The target is subunit B of an aspartyl-tRNA(Asn) or glutamyl-tRNA(Gln) amidotransferase, or possibly one domain of it, from an unclassified Caudoviricetes virus. The site spans a helical surface and the loop at the end of the chain, mixing hydrophobic and charged residues.

The target sequence: MEPDGPLTGGLPFHSDETMMFACRSPTKEEISNQLDELIADNQDKAKAVFDKPQLIDWFVGQIMKKHGGKPDPNFVRRLADDKLILEV

The starting design, a 72-residue minibinder: PRSIFEELKEEYLGYFRRLEVSDEEVDRFVESFRRITGKLNMSREELRHAFMPQFMRFREKRLAELAAAAAQ

Folding the sequences together gives this model.
Amino acid sequence: MEPDGPLTGGLPFHSDETMMFACRSPTKEEISNQLDELIADNQDKAKAVFDKPQLIDWFVGQIMKKHGGKPDPNFVRRLADDKLILEV
Amino acid sequence: PRSIFEELKEEYLGYFRRLEVSDEEVDRFVESFRRITGKLNMSREELRHAFMPQFMRFREKRLAELAAAAAQ
């Protein structure tokens, strides 16, 4: 049996724990700011959402990938919709 | 010398009215378009080209709603 206190030395799981702390679930504000940055850096893709609304999934996917899948994708999608989709 | 958003509203007003869309709903549609596009660096021509497909999607949804209501 391995001890539960210290992680076994030399195992790659140390990077997993570091990744977990570094990639903890982001706040609403962090996701919103990151979406704003993506939109600013990808203006042509953002404009293309008007013709092809499915392109918003690219923005959602980038945020999910950045955070290792931890955020609720529906929450991320809602924030992206608020920035790029008409309310009708 | 009206804004592009007022121009587009006026240009499409007859189309909205044929869809039984109230003036308040038209104002919300145009304001939503203004809000969303205001975050992007869009020229008047880009705004005009983006407005048309948004209206066409709205039109398709509205026609489906009207058809569904008529079938009840």

Structures and outcomes here are computed rather than measured, with each effect drawn from a comparison of predicted interfaces. Every trial mutates the template, meaning the best design so far, and is judged against it.

What does Arg2→Met do at the binder's N-terminus? It is predicted to be beneficial, and the variant becomes the template. Neither side chain keeps a steady contact with the target, and binder Arg57 loses a hydrogen bond to the backbone of target Asp51, so the contacts do not explain the gain.

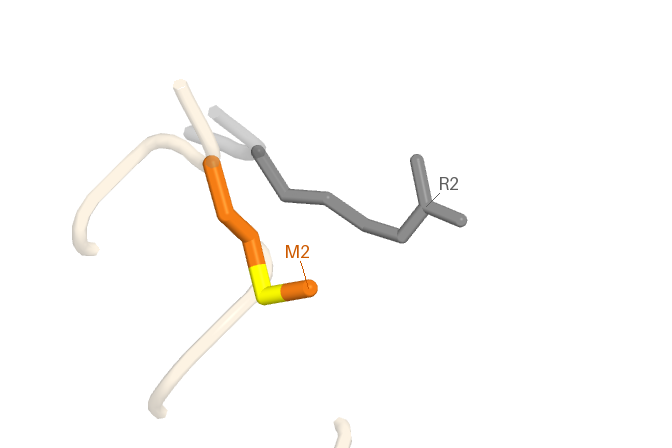
Arg2→Met, with the old side chain gray and the new one orange; target residues, blue in close-ups, are too distant to appear here. Dashes in these pictures mark polar contacts in a single prediction; some don't hold up in repeat predictions, and the text doesn't count them.

How do Ser32→Gly in helix 2 and Pro53→Ile in helix 3 fare together? They score far above the template, and both are kept. Before and after, binder position 32 only grazes target Leu86, and position 53 only grazes target Phe50 and Asp51. Elsewhere, binder His49 and Arg57 gain hydrogen bonds to target Asp51, while binder Leu40 loses some packing. Removing a proline may let helix 3 settle better, but the trial does not separate the two mutations.

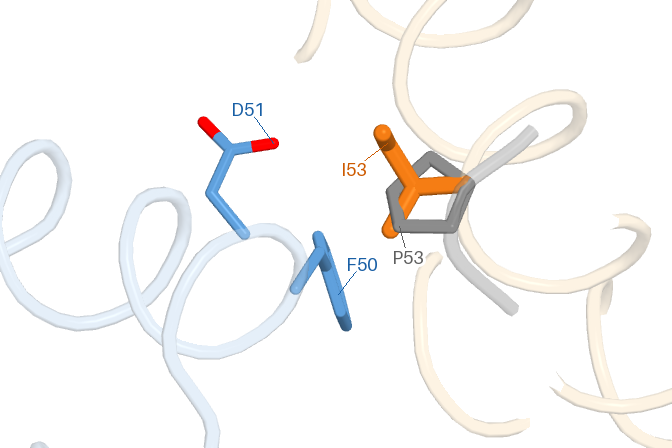
Pro53→Ile beside target Phe50 and Asp51.

What about Thr37→Met in helix 2 with Leu40→Trp in the following loop? The pair scores far below the template. Both original residues rest against target Phe50, whereas the variant cannot be placed on the target with confidence. The larger side chains may crowd this patch, though there is no reliable structure to check.

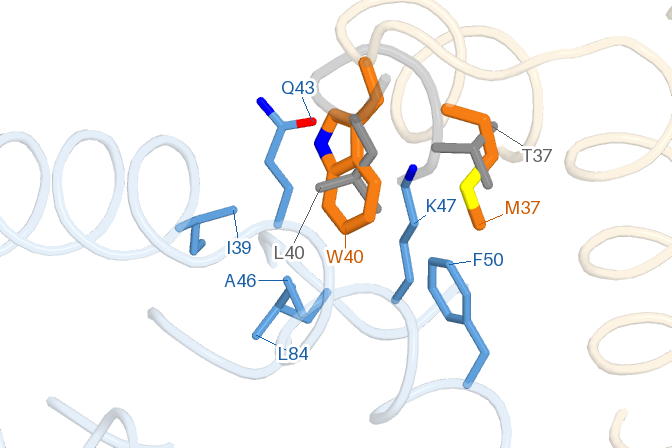
Leu40→Trp and Thr37→Met among target Ile39, Gln43, Ala46, Lys47, Phe50 and Leu84.

What happens with Phe33→Tyr and Thr37→His in helix 2, plus Asn41→His in the loop? The combination is predicted to be strongly deleterious. In the template, Phe33 brushes target Leu86, Thr37 meets target Phe50, and the Asn41 backbone hydrogen-bonds to target Gln43 and Lys47. The variant's placement is too uncertain to show what becomes of these contacts, and no single mutation can be blamed.

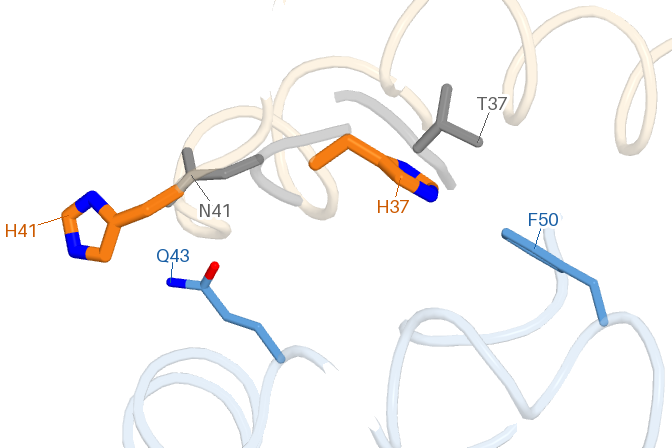
Asn41→His and Thr37→His near target Gln43 and Phe50.

How does helix 3 respond to Ile53→Tyr? The variant scores far below the template. Where isoleucine made only glancing contact, tyrosine lies against target Asp51 and hydrogen-bonds to it. However, binder His49 loses its bond to that aspartate, and binder Arg57 lets go of the target backbone at Phe50 and Asp51. The new contact seems to displace more valuable ones.

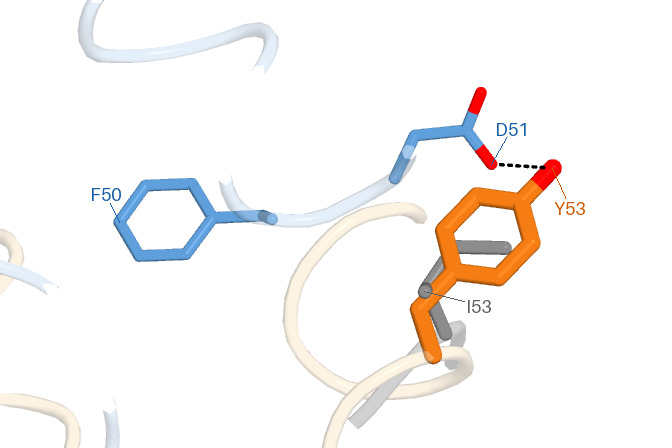
Ile53→Tyr next to target Phe50 and Asp51.

What if Gly32→Ser restores the starting serine while Ile53→Ala shortens the helix 3 side chain? The predicted effect is strongly deleterious. Serine touches target Leu86 and bonds to the backbone of target Glu87, while alanine, like isoleucine, hardly reaches the target. Binder Gln54 gains packing against target Phe50, but binder Arg57 loses its bond to target Asp51. Since proline is still absent, its removal alone may not account for the earlier gain.

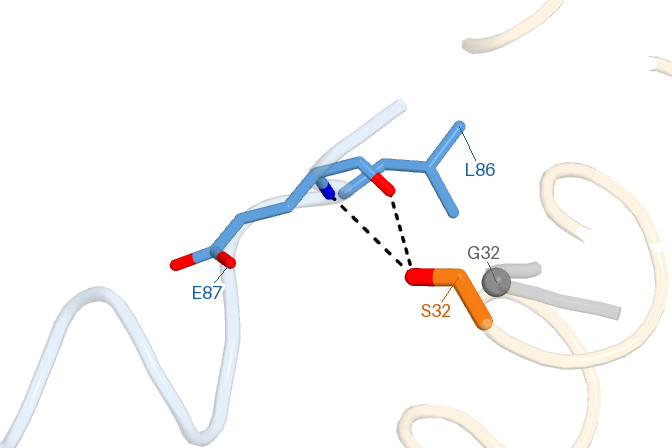
Gly32→Ser alongside target Leu86 and Glu87.

Where does Gln54→Tyr, in helix 3, leave the design? Far below the template. Both side chains contact target Leu86, but tyrosine lacks glutamine's hydrogen bond to the backbone of target Phe50, and the bond from binder Arg57 to target Asp51 also goes. New contacts from binder Ile53 to target Phe50 and binder Lys61 to target Val88 apparently cannot compensate. The ring may be too bulky here.

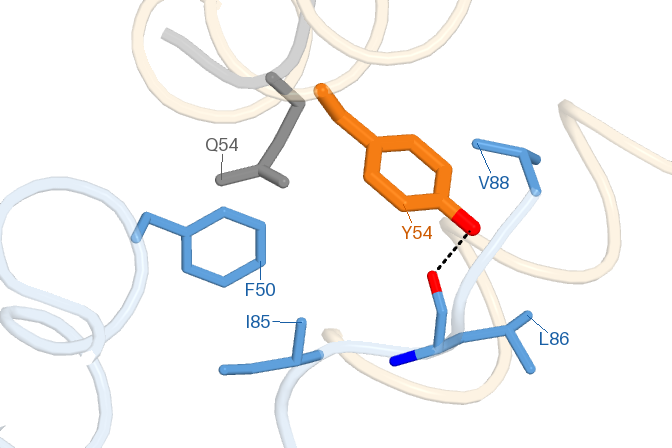
Gln54→Tyr with target Phe50, Ile85, Leu86 and Val88.

What comes of pairing Ala50→His with Arg57→Glu in the same helix? This is predicted to be highly deleterious. Histidine keeps alanine's contact with target Phe50. Glutamate, though, loses arginine's bonds to the target backbone and its packing against target Pro53, and binder His49 no longer bonds to target Asp51. Glutamate cannot donate hydrogen bonds to backbone carbonyls and may repel the aspartate, making it the likelier cause, although it is not tested alone.

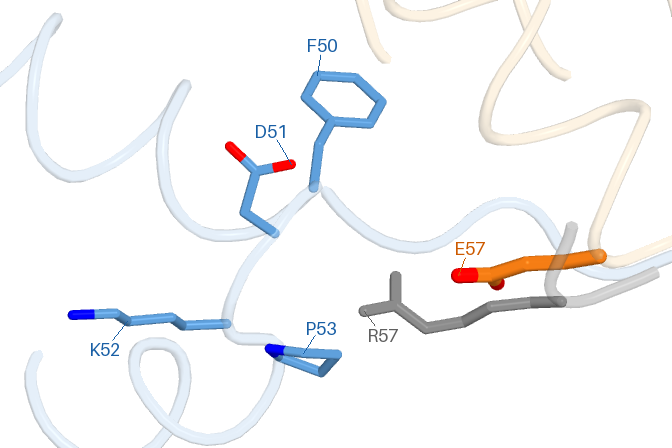
Arg57→Glu facing target Phe50, Asp51, Lys52 and Pro53.

How about Thr37→Val in helix 2 with Asn41→Tyr in the loop? The variant scores below the template. Valine still sits against target Phe50, and tyrosine preserves the backbone bonds to target Gln43 and Lys47. Binder Phe33, Gln54 and Lys61 even gain contacts. The only loss is the bond from binder Arg57 to target Asp51, a partial explanation at best, since it also disappears with the beneficial Arg2→Met.

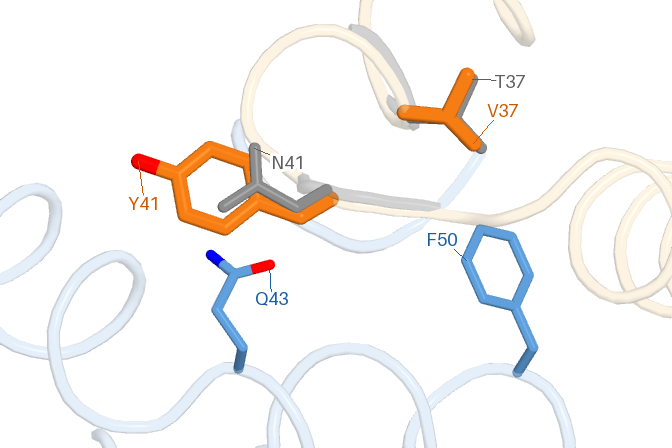
Asn41→Tyr and Thr37→Val by target Gln43 and Phe50.

What does the charge reversal Arg48→Glu do in helix 3? It is predicted to be neutral, and the template stays as it is. Neither residue has a lasting contact with the target, which probably explains why such a drastic chemical change matters so little.

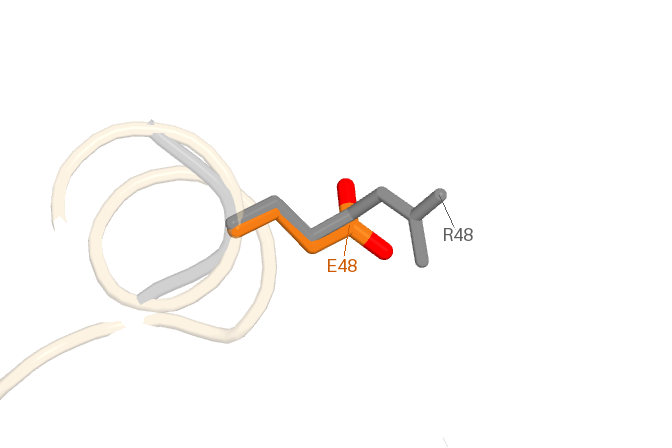
Arg48→Glu, with no target residue near enough to be drawn.

What is the effect of combining Glu10→Ala in helix 1 with Met52→Gly and Gln54→Leu in helix 3? The variant scores above the template, and all three mutations carry forward. Binder positions 10 and 52 have no steady target contact before or after. Leucine gives up glutamine's hydrogen bond but nestles against target Phe50 as well as Leu86. A moderate hydrophobic side chain plausibly suits those nonpolar neighbors, though the other two mutations may contribute.

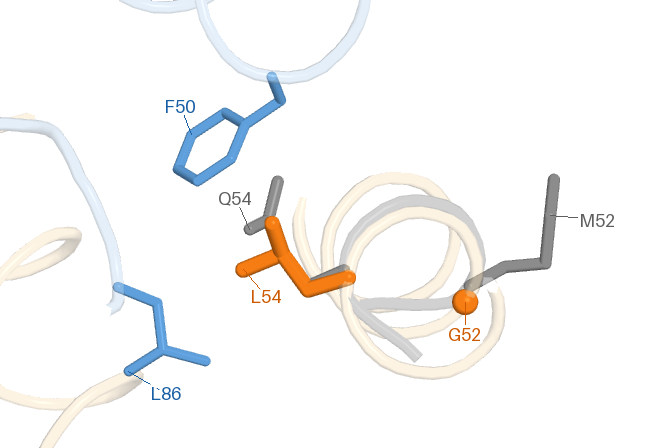
Gln54→Leu and Met52→Gly, shown with target Phe50 and Leu86.

How does Phe29→Ile in helix 2 compare? It scores far below the template. Phenylalanine lies against target Leu86 and Val88, which isoleucine only skims. Binder Ile36 and Leu40 also come off target Phe50 as binder Phe33 meets it, and binder Lys39 loses packing with target Asp36. Hydrophobicity alone seems insufficient: the ring's reach may help position the whole helix.

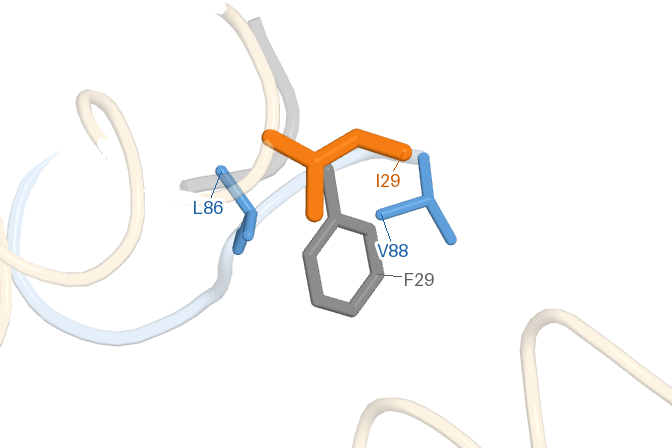
Phe29→Ile opposite target Leu86 and Val88.

What follows from Met42→Gln in the loop, together with Ile53→Ala and Phe58→Tyr in helix 3? The set is predicted to be strongly deleterious. In the template, Met42 leans on target Lys47 and Phe50, Ile53 makes faint contact, and Phe58 covers target Val88. No dependable arrangement emerges for the variant. Added polarity at two hydrophobic contacts could be responsible, but so could the alanine.

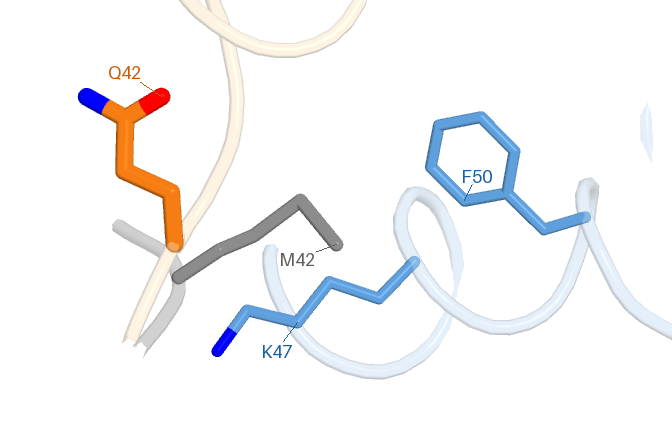
Met42→Gln near target Lys47 and Phe50, with the variant laid onto the template's pose.

What does the loop mutation Asn41→His do on its own? It scores about level with the template and is not kept. Histidine adds packing against target Gln43 and retains the hydrogen bonds to target Gln43 and Lys47. Those bonds use the binder's backbone, which is probably why the side chain can change.

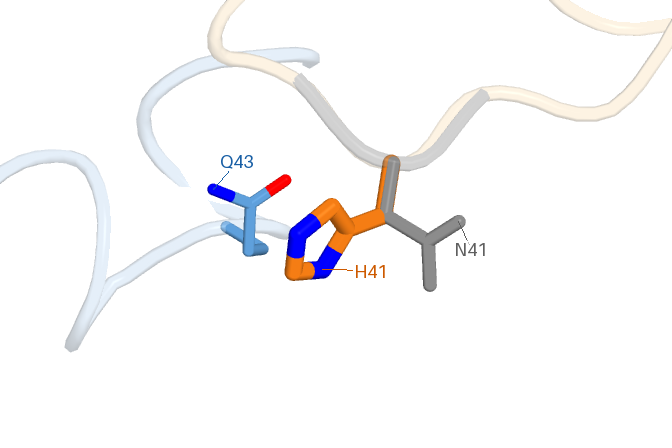
Asn41→His beside target Gln43.

How do Lys39→Tyr in the loop and Leu54→Trp in helix 3 perform? Together they score far below the template. Tyrosine replaces lysine's like-charge approach to target Lys83 with packing, but forfeits the salt bridge to target Asp36. Tryptophan keeps leucine's partners and also reaches target Ile85, while binder Thr37 leaves target Phe50 and binder Arg57 loses its bond to target Asp51. The missing salt bridge, the extra bulk or both may be at fault.

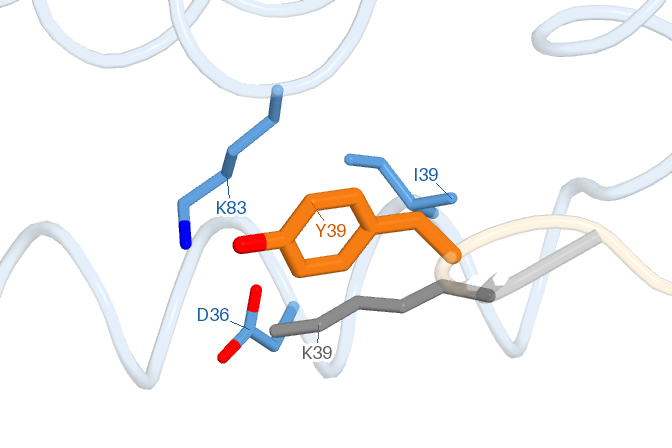
Lys39→Tyr among target Asp36, Ile39 and Lys83.

What about Phe29→Lys in helix 2, with Leu40→Met and Asn41→Tyr in the loop? The predicted effect is highly deleterious. Lysine touches target Val88 but loses Leu86. Methionine keeps target Phe50 and adds Ala46, and tyrosine retains the loop's backbone bonds. Meanwhile, binder Arg35 releases target Asp82, and binder Ile36 loses target Phe50 and Ile85. This fits a role for Phe29 in seating helix 2, without isolating it.

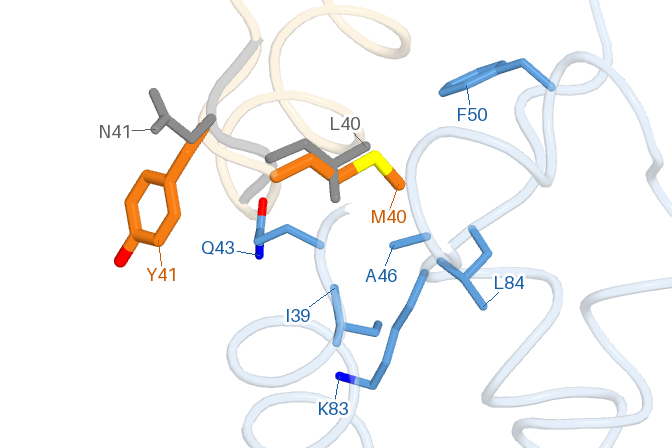
Leu40→Met and Asn41→Tyr with target Ile39, Gln43, Ala46, Phe50, Lys83 and Leu84.

What does the charge reversal Arg35→Glu do in helix 2? It scores far below the template. Arginine hydrogen-bonds to the backbone of target Asp82, whereas glutamate finds no steady partner. Binder Ile36 also loses target Lys83, and binder Lys39 loses its packing and salt bridge with target Asp36. A shorter, negative side chain probably cannot secure this acidic edge of the site.

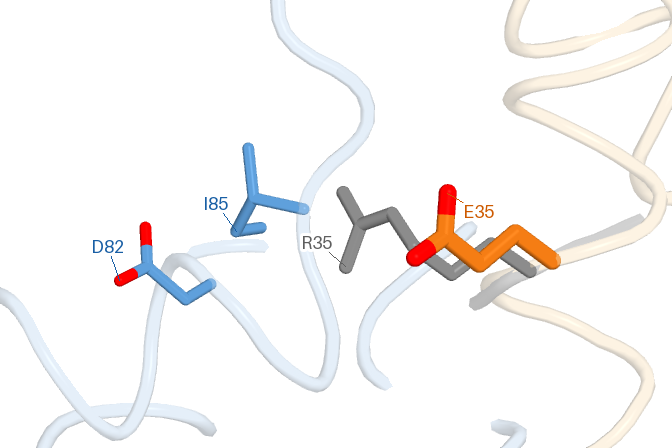
Arg35→Glu near target Asp82 and Ile85.

The best design overall carries Arg2→Met, Glu10→Ala, Ser32→Gly, Met52→Gly, Pro53→Ile and Gln54→Leu. It scores far above the starting design, and its interface is predicted with confidence.

Its sequence: PMSIFEELKAEYLGYFRRLEVSDEEVDRFVEGFRRITGKLNMSREELRHAFGILFMRFREKRLAELAAAAAQ

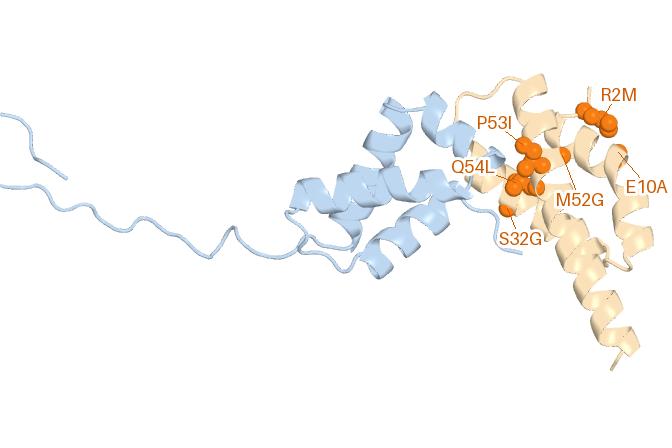
The final complex, with the target pale blue, the binder pale orange and side chains that differ from the start as orange spheres.

For this target, the predictions favor a binder that covers two hydrophobic patches. Target Phe50 is surrounded by small or flexible, mostly nonpolar binder residues: Ile36, Thr37, Leu40, Met42, Ala50 and Leu54. The target's terminal loop takes aromatic rings, with binder Phe29 on Leu86 and Val88 and binder Phe58 on Val88. Binder Ile36 and Leu54 span both patches. Glycine at binder position 32 and isoleucine at 53 are favored as a pair, despite their light contact.

Around this core, the predictions favor hydrogen-bond donors and complementary charges. Binder Arg35 and Arg57 hold the target backbone, binder Lys39 pairs with target Asp36, and binder Glu46, never varied, pairs with target Lys47. Binder position 41 bonds through its backbone and accepts asparagine or histidine.

The clearest things to avoid in the binder, each tested alone, are isoleucine at 29, glutamate at 35 and tyrosine at 53 or 54. Combined mutations also argue, less firmly, against bulky residues at 37 and 40, tryptophan at 54, glutamate at 57 and added polarity at 42 and 58. Overall, the predictions favor side chains that fit the hydrophobic patches while leaving the surrounding polar contacts in place.